# Reading a helical binder against the bL12 surface

The residue to notice on this target is a lysine. It lies among hydrophobic side chains, so a binder has to satisfy a positive charge and bury greasy surface in the same place. The target is the large ribosomal subunit protein bL12 from Bacteria, possibly only one domain of it, and the binder is a 64-residue minibinder. In the ribosome, bL12 belongs to the flexible stalk that helps recruit translation factors.

Target sequence: MGDVAGVMNGVKGLSDEERSQVVLETIASGSVIWLSNLKKQFETKFGVTAAVAMAAGPAAAGPAAAAAPEAPTSFDVILEPSTPDKKIGVIKVVRTMTDLGLKEAKQLVDEAPKTLKTGLSKEDAEKVKKEIEAAGGVCKIKGS

Starting design: SHNPFTEQAIENRIKVGRTLELAAMARELYRAEVRRTGDPMTRRARAFRAIHLLFMRAARQLAQ

Computed backbone of the complex, before any changes:
């Protein structure tokens, strides 16, 4: 019924983001039956099954992106040694952000350099760093 | 007005599932290409990664 060639001519003049938006809108407007048929066509064209792909899982298979040259997406904050004058302030902030008891927080600060938090977004890692620095401490952000 | 909770919400949830299945298949094709070539930056590998990310974006928009 539709004119695929005419539609494809209209798409050719679009930027990459505009082409992506057309695909997103097509999925949003399409029926469940249409989308199920698209899935079957995809399985046939590429020799893959949805059941096997879902069973492989995103977390269990580990990202193939670990082999790819990509910027880190998670970050660790490493607490550096503090001067004696600043330790008490740093300990207070560490207790607040980690919910550690006083003894454990003091030990962490005394044993620096130590990993303070792991698996943070870049934004969260920078927030933690700013809080430590505001207390007079020093820390580093390391991509994990 | 009609009741969107019964028909449209059910359809939308089913479409989210189908779109996630498409995303998972694209991810597996990406992984298979990297395994085969040892190179995640081939044109085919990059295409499957882009398709995966697009289907994940579509699923997130549908789930809103």
């Amino acid at each position: 019924m539709g004119d695929v060639a005419g539609v494809m001519n209209g798409v050719k003049g679009l930027s990459d983001e505009e082409r992506s938006q057309v695909v997103l809108e097509t999925i949003a407007s399409g029926s469940v039956i249409w989308l199920s048929n698209l899935k079957k066509q995809f399985e046939t064209k590429f020799g893959v099954t949805a059941a096997v792909a879902m069973a492989a899982g995103p977390a269990a298979a580990g990202p193939a992106a670990a082999a790819a040259p990509e910027a880190p997406t998670s970050f660790d904050v490493i607490l550096e040694p503090s001067t004696p004058d600043k330790k008490i302030g740093v300990i207070k902030v560490v207790r607040t952000m980690t919910d550690l008891g006083l003894k454990e927080a003091k030990q962490l600060v005394d044993e620096a350099p130590k990993t303070l938090k792991t698996g943070l977004s870049k934004e969260d890692a920078e927030k933690v760093k700013k809080e430590i620095e505001a207390a007079g401490g020093v820390c580093k952000i390391k991509g994990s | 007005s009609h009741n969107p909770f019964t028909e449209q919400a059910i359809e939308n949830r089913i479409k989210v599932g189908r779109t996630l299945e498409l995303a998972a298949m694209a991810r597996e094709l990406y992984r298979a290409e990297v395994r085969r070539t040892g190179d995640p930056m081939t044109r085919r590998a990059r295409a499957f990664r882009a398709i995966h990310l697009l289907f994940m974006r579509a699923a997130r928009q549908l789930a809103q």

That lysine is K39 of the target. In the starting design, helix 1 of the binder meets it with E21, which forms a salt bridge, and with L22 and M25, which pack against it. M25 and L29 also reach the target's F42 and V48. Further along helix 1, K15 hydrogen-bonds to the backbone of the target's I27, A28 and G30. Helix 2 adds L54 against S20, V23 and L24, and R57 in a salt bridge with E17.

Each trial applies mutations to the template, meaning the best design so far. Nothing here was tested in the lab: the structures and the effects on binding are all computed.

## Helix 1 around K39 and F42, with helix 2 at L24

Trial 1 combines R to Y at position 27 with L to A at position 54. In the template, R27 on helix 1 packs on the target's P58, and L54 on helix 2 packs on S20, V23 and L24. The double mutant is predicted to underperform the template, which stays in place. The pose shifts, Y27 finds no lasting partner, and A54 only grazes S20. R57 also loses its salt bridge with E17. Alanine is probably too small to fill the space leucine held, though the two mutations can't be separated.

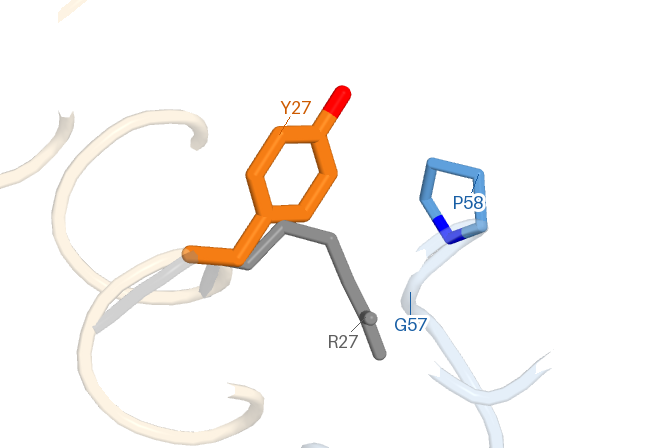
Close-up of R27Y with the target's G57 and P58; the old side chain is gray, the new one orange and the target blue. These views use one predicted model apiece and draw its polar contacts as dashes; the discussion ignores those that don't recur across predictions.

Trial 2 makes M to F at position 25 and L to V at position 62. M25 sits at the heart of helix 1's contact, touching the target's K39, F42, E43, V48, T49, A50 and A53, while L62 on helix 2 packs on A28. This variant is expected to lose a great deal of affinity, and the template is kept. The model finds no pose it can stand behind, so there are no new contacts to read. Phenylalanine is more rigid than methionine and may fit less well among so many neighbors.

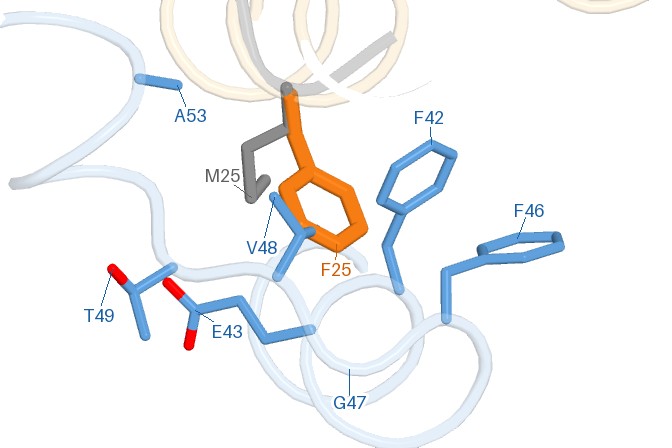
Close-up of M25F with the target's F42, E43, F46, G47, V48, T49 and A53.

Trial 3 pairs E to D at position 21 with L to V at position 29. E21 packs on the target's K39, A50 and M54 and holds the salt bridge with K39; L29 packs on F42, F46 and V48. With both mutations introduced, binding is predicted to weaken sharply, so the template remains. The variant's placement is too uncertain to interpret. One possible reason is that valine, smaller than leucine, covers the two phenylalanines less fully.

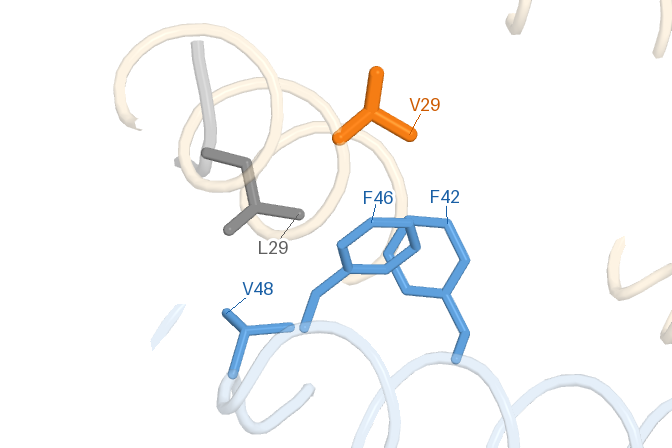
Close-up of L29V with the target's F42, F46 and V48.

Trial 4 puts P at position 21 in place of E and Y at position 28 in place of E. The old E21 is the partner of K39, and E28 packs on the target's A53 and A56. The computed result for binding is a loss relative to the template, which is retained. Neither new side chain keeps a steady contact in the shifted pose. R31 now hydrogen-bonds to the backbone of D99, V34 packs on E104, and the backbone of G38 hydrogen-bonds to K114, while K15 loses its bond to I27. Proline tends to break helices and can't pair with K39, which probably hurts here.

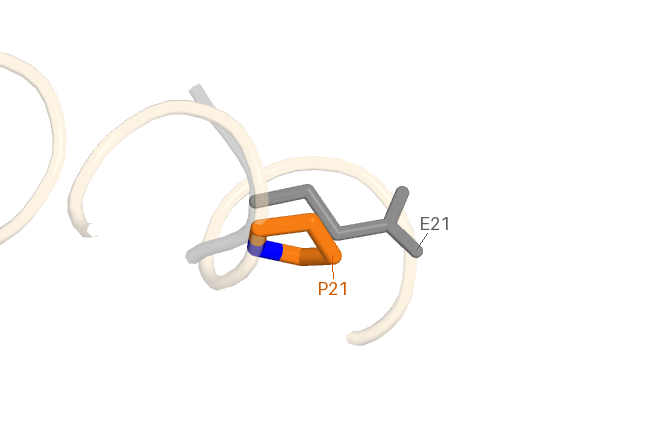
Close-up of E21P, where no target residue is close enough to be drawn.

## The I27 to G30 backbone and the helix 2 face

Trial 5 changes three helix 1 residues: E to Y at position 11, K to L at position 15, and R to K at position 31. E11 packs on the target's V32. K15 hydrogen-bonds to the backbone of I27, A28 and G30 and packs on V32 and L35, and R31 bonds to the backbone of G57 and P58. The triple mutant is predicted to fall far short of the template, which carries on unchanged. No reliable pose emerges. Leucine's side chain can't make the hydrogen bonds that K15 made, a likely part of the loss.

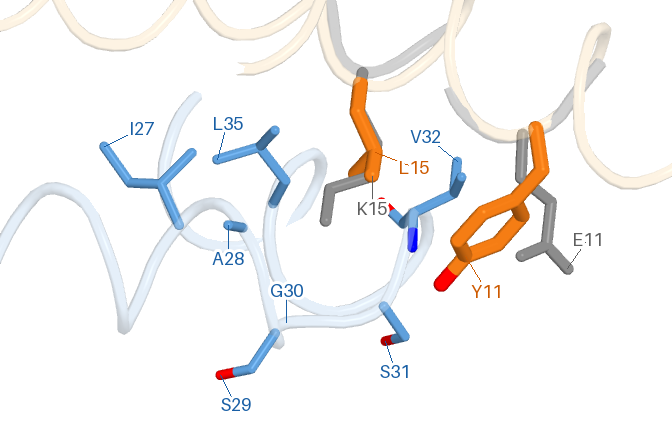
Close-up of K15L and E11Y with the target's I27, A28, S29, G30, S31, V32 and L35.

Trial 6 moves to helix 2, with R to Y at position 44, R to H at position 49, and L to R at position 54. R44 makes only slight contact with the target's F46, R49 has no steady partner, and L54 packs on S20, V23 and L24. The variant is expected to lose much of its affinity, leaving the template as it was. Its pose can't be trusted. Arginine at 54 would set a charge against the nonpolar V23 and L24, a plausible cause.

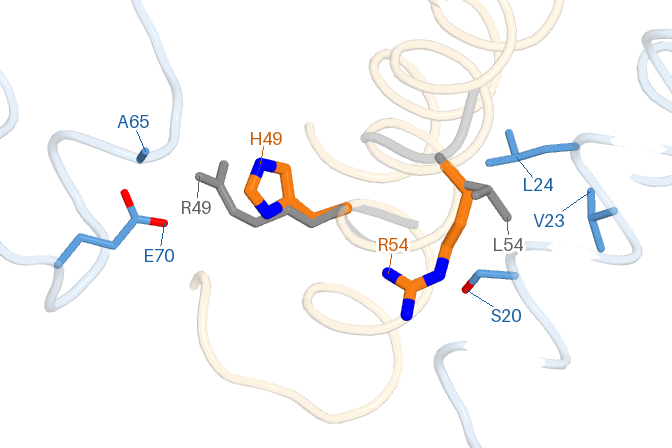
Close-up of L54R and R49H with the target's S20, V23, L24, A65 and E70.

Trial 7 introduces A to P at position 24, in helix 1, and P to A at position 40, in the loop between the helices. A24 packs on the target's A53 and M54; P40 touches nothing steadily. Together they are predicted to weaken binding severely, and the template holds. The model can't settle the complex. A proline within helix 1 is likely to disturb the helix that carries most of the contacts.

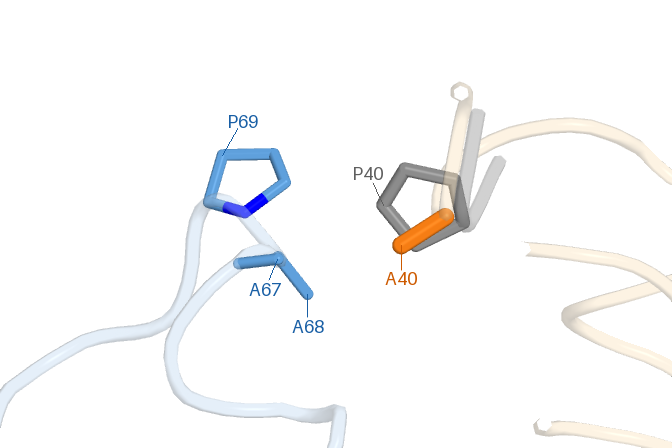
Close-up of P40A with the target's A67, A68 and P69.

## Position 28 and the V48 to A56 patch

Trial 8 combines T to S at position 6, in the loop before helix 1, with E to Y at position 28. T6 has no steady contact, and E28 packs on the target's A53 and A56. For this pair the computed result is a gain over the template, so S6 and Y28 are both carried forward. Y28 now packs on V48 and V52 as well as A53 and A56, although R31 gives up its bond to the backbone of G57 as the pose shifts. A large aromatic ring probably suits this nonpolar patch better than a charged glutamate. S6 still touches nothing, but its share isn't isolated.

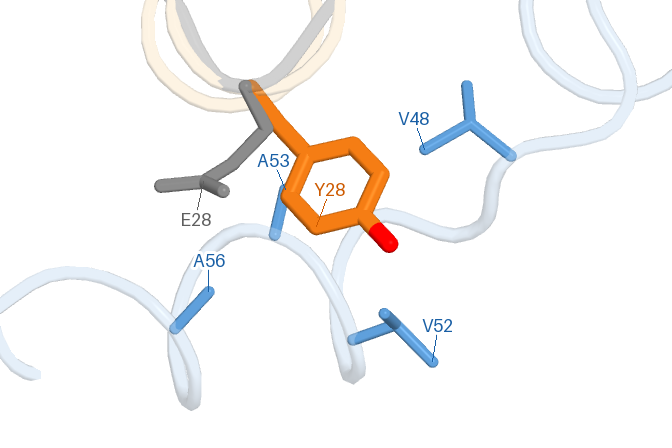
Close-up of E28Y with the target's V48, V52, A53 and A56.

Trial 9 tests N to P at position 3 and A to R at position 50 on the new template. Neither N3, in the loop before helix 1, nor A50, on helix 2, has a steady contact to begin with. The variant is predicted to underperform the template, which is kept. R50 does form a salt bridge with the target's D16, but the pose shifts, L54 lets go of L24, and A58 lets go of I27. The new charge pair may not repay that lost nonpolar packing.

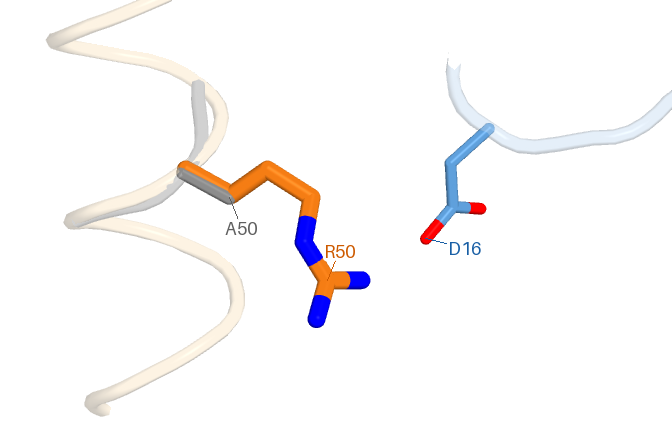
Close-up of A50R with the target's D16.

## Charged anchors at K15, E21 and R57

Trial 10 swaps K to R at position 15 and R to E at position 57. K15 serves the backbone of I27, A28 and G30, and R57 pairs with the target's E17 while packing on L24. This variant is expected to lose affinity by a wide margin, so neither mutation is kept. R15 preserves the bonds to A28 and G30 and the packing on V32 and L35, and E57 still packs on L24. L22 and F55 even gain contact with L38. The likelier problem is E57, which replaces an attraction to E17 with like charge.

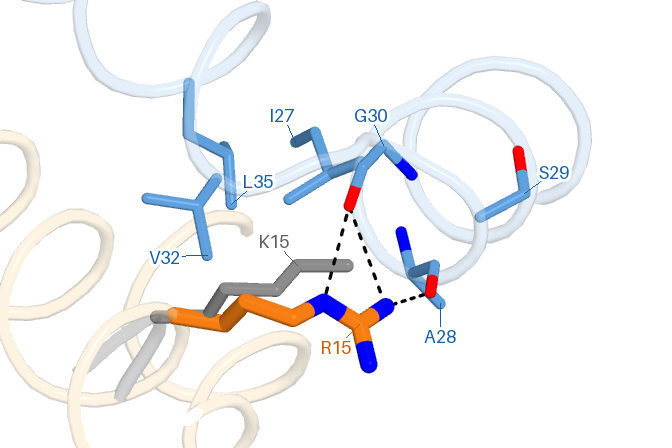
Close-up of K15R with the target's I27, A28, S29, G30, V32 and L35.

Trial 11 brings together R to D at position 13, E to D at position 21, and A to S at position 63. Only E21 has a steady role, packing on K39 and A50 and holding the salt bridge with K39. If all three are introduced, binding is predicted to weaken greatly, and the template stands. The pose is unreliable. D21 keeps the acidic charge and the other two positions had no contact to lose, so the contacts don't explain a drop this large.

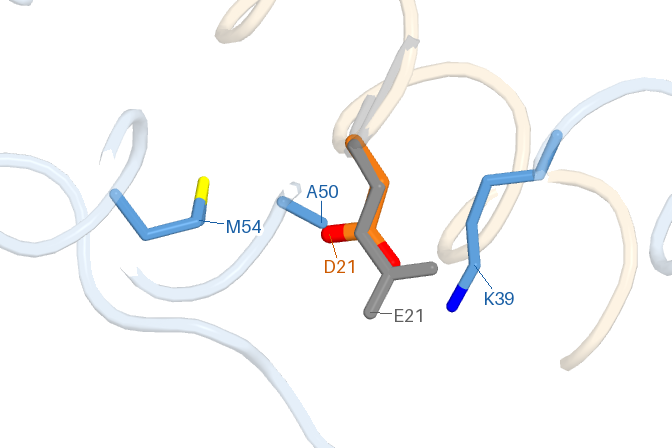
Close-up of E21D with the target's K39, A50 and M54.

Trial 12 makes R to I at position 13, E to S at position 21, and L to K at position 54. R13 has no steady contact, E21 pairs with K39, and L54 packs on S20, V23 and L24. The computed effect on binding is a heavy loss relative to the template, which remains in use. No dependable pose is available. Serine has no charge to offer K39, which may contribute.

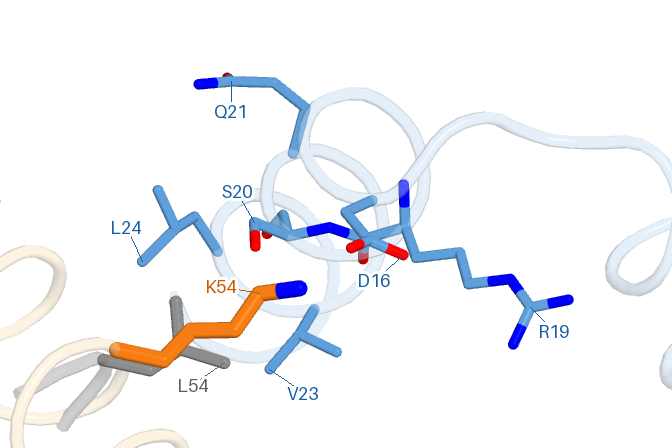
Close-up of L54K with the target's D16, R19, S20, Q21, V23 and L24.

Trial 13 applies E to F at position 21, A to N at position 26, and R to E at position 60. Besides E21 and its salt bridge with K39, the template has A26 lightly against F42 and R60 in a salt bridge with the target's E70. The triple mutant is predicted to do far worse than the template, so it is set aside. Its binding mode remains unresolved. Glutamate at 60 would face E70 with like charge, one probable source of trouble among three.

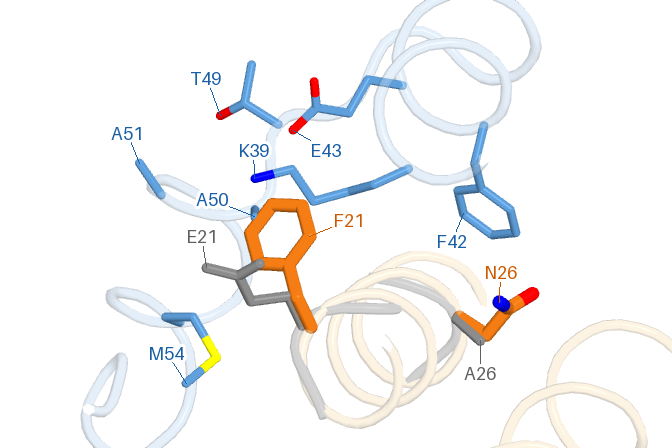
Close-up of E21F and A26N with the target's K39, F42, E43, T49, A50, A51 and M54.

Trial 14 returns to the start of helix 1 with E to Y at position 11 and K to I at position 15. E11 packs on V32, and K15 bonds to the backbone of I27, A28 and G30. The variant is expected to suffer a large loss of affinity, and the template is unchanged. The model gives no trustworthy arrangement. Isoleucine can pack, but its side chain can't hydrogen-bond to that backbone, a likely handicap.

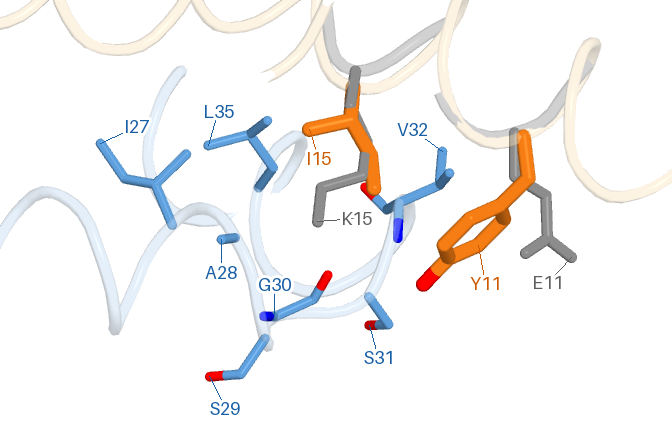
Close-up of K15I and E11Y with the target's I27, A28, S29, G30, S31, V32 and L35.

## Helix 2 against F46, E17 and I27

Trial 15 changes F to E at position 48 and R to K at position 57. F48 packs on the target's F46, and R57 pairs with E17 and packs on L24. With these mutations binding is predicted to weaken, and the template is kept. In the shifted pose E48 has no steady contact, and K57 retains L24 but not the salt bridge. A charged glutamate is probably a poor substitute for an aromatic ring beside F46.

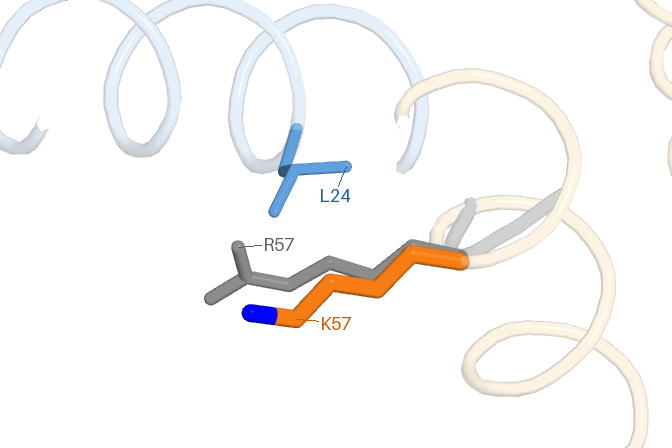
Close-up of R57K with the target's L24.

Trial 16 combines K to I at position 15, Y to L at position 28, and R to Y at position 57. These residues hold the I27 to G30 backbone, the V48 to A56 patch, and E17 with L24, respectively. The computed result for binding is a severe loss against the template, which continues. The complex can't be placed with any assurance. Tyrosine at 57 carries no positive charge for E17, which may be one cause of several.

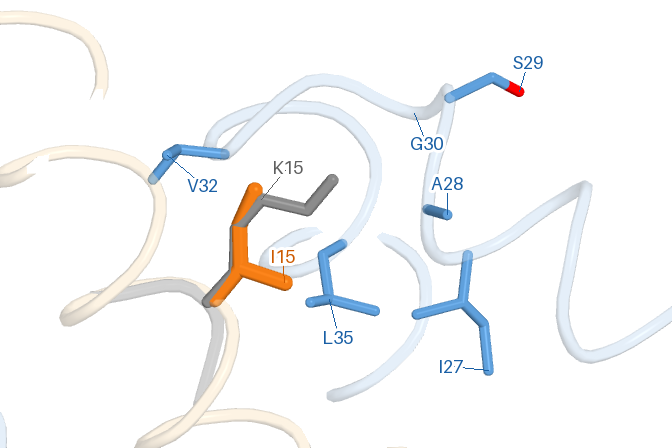
Close-up of K15I with the target's I27, A28, S29, G30, V32 and L35.

Trial 17 sets K to Y at position 15, L to I at position 54, and A to T at position 58. K15 and L54 have the roles already described, and A58 packs on the target's I27. This variant is predicted to underperform the template by a large margin, so none of it is carried forward. Its contacts can't be read. Threonine is larger and more polar than the alanine it replaces next to I27, which may matter, but the three effects are entangled.

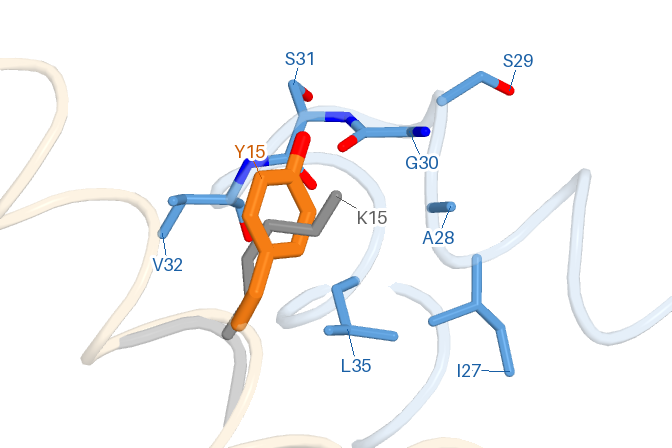
Close-up of K15Y with the target's I27, A28, S29, G30, S31, V32 and L35.

## The helix 1 face from V32 to A61

Trial 18 makes E to R at position 11, R to I at position 18, and E to D at position 21. E11 packs on V32. R18 packs on L35 and hydrogen-bonds to S36, but its positive charge lies near K39, and E21 holds the salt bridge with K39. The variant is expected to gain affinity, and all three mutations enter the template. R11 still packs on V32, D21 keeps E21's contacts, and I18 packs on L35, S36 and K39. Removing the like charge near K39 probably helps, though no variant tests R18I alone.

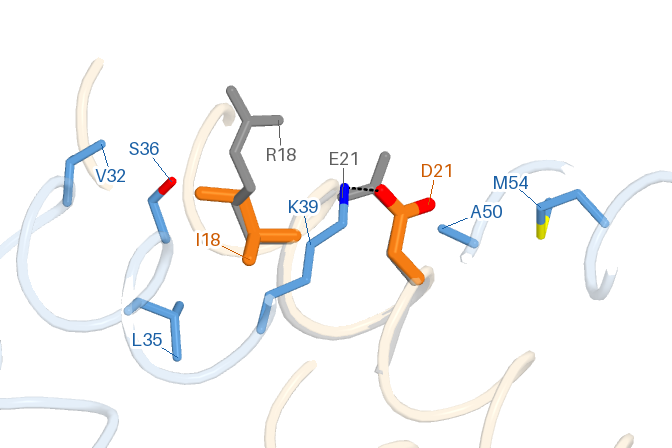
Close-up of R18I and E21D with the target's V32, L35, S36, K39, A50 and M54.

Trial 19 takes D back to E at position 21 and adds L to I at position 29 and R to A at position 31. D21 pairs with K39, L29 packs on F42, F46 and V48, and R31 hydrogen-bonds to the backbone of G57 and P58. With all three introduced, binding is predicted to improve, so they become part of the template. E21 keeps the salt bridge, I29 keeps F42 and F46 but not V48, and A31 packs on A61. A24 gains contact with A53, and R27 with A61. Small, nonpolar A31 may suit the alanine at 61, but credit can't be divided among the three.

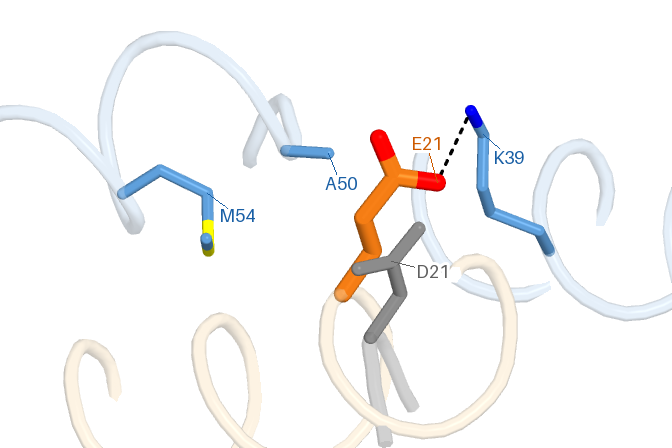
Close-up of D21E with the target's K39, A50 and M54.

The template from trial 19 is the best design overall, predicted to bind far better than the starting one. It differs from the start by T6S, E11R, R18I, E28Y, L29I and R31A.

Final design: SHNPFSEQAIRNRIKVGITLELAAMARYIYAAEVRRTGDPMTRRARAFRAIHLLFMRAARQLAQ

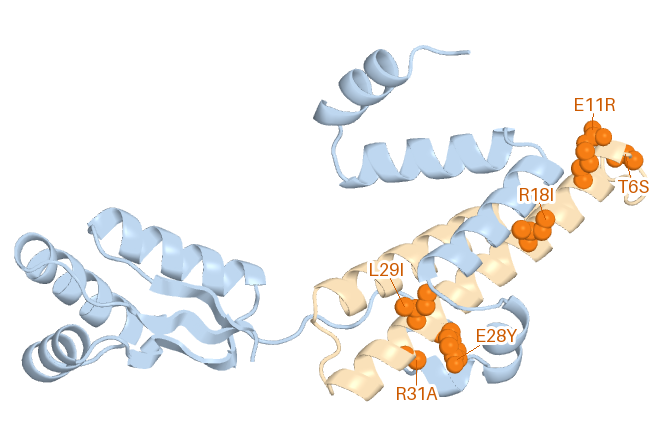
The whole final complex, with the target pale blue, the binder pale orange, and the side chains that differ from the start as orange spheres.

## What this target wants from a binder

The predictions favor an acidic residue at binder position 21, facing K39. Glutamate and aspartate both hold that salt bridge in improved designs, while proline, serine and phenylalanine appear only in weakened ones. Aspartate also appears in two losing combinations, so an acid alone is not enough. Near the same lysine, a nonpolar residue at 18 looks preferable to another positive charge.

Around K39, the predictions favor nonpolar cover: L22 and M25 on K39 and F42, a full-sized aliphatic residue at 29 on F42 and F46, and tyrosine at 28 over V48, V52, A53 and A56. Tyrosine's case is good but not airtight, since it arrived with T6S and also appears in a losing pair with E21P.

Lysine at 15 is the safest choice for the I27 to G30 backbone. Leucine, isoleucine, tyrosine and even arginine there all come with large predicted losses, though always alongside other mutations. On helix 2, the predictions favor leucine at 54 against V23 and L24, phenylalanine at 48 against F46, a small residue at 58 beside I27, and arginine at 57 for E17. Every replacement tried at these four positions sits in a weakened variant, again never alone.

The things to avoid follow from this: proline within helix 1, charge against the V23 and L24 surface, and acids facing E17 or E70. A new salt bridge, like the one R50 makes with D16, is not worth having if it costs the nonpolar packing around it.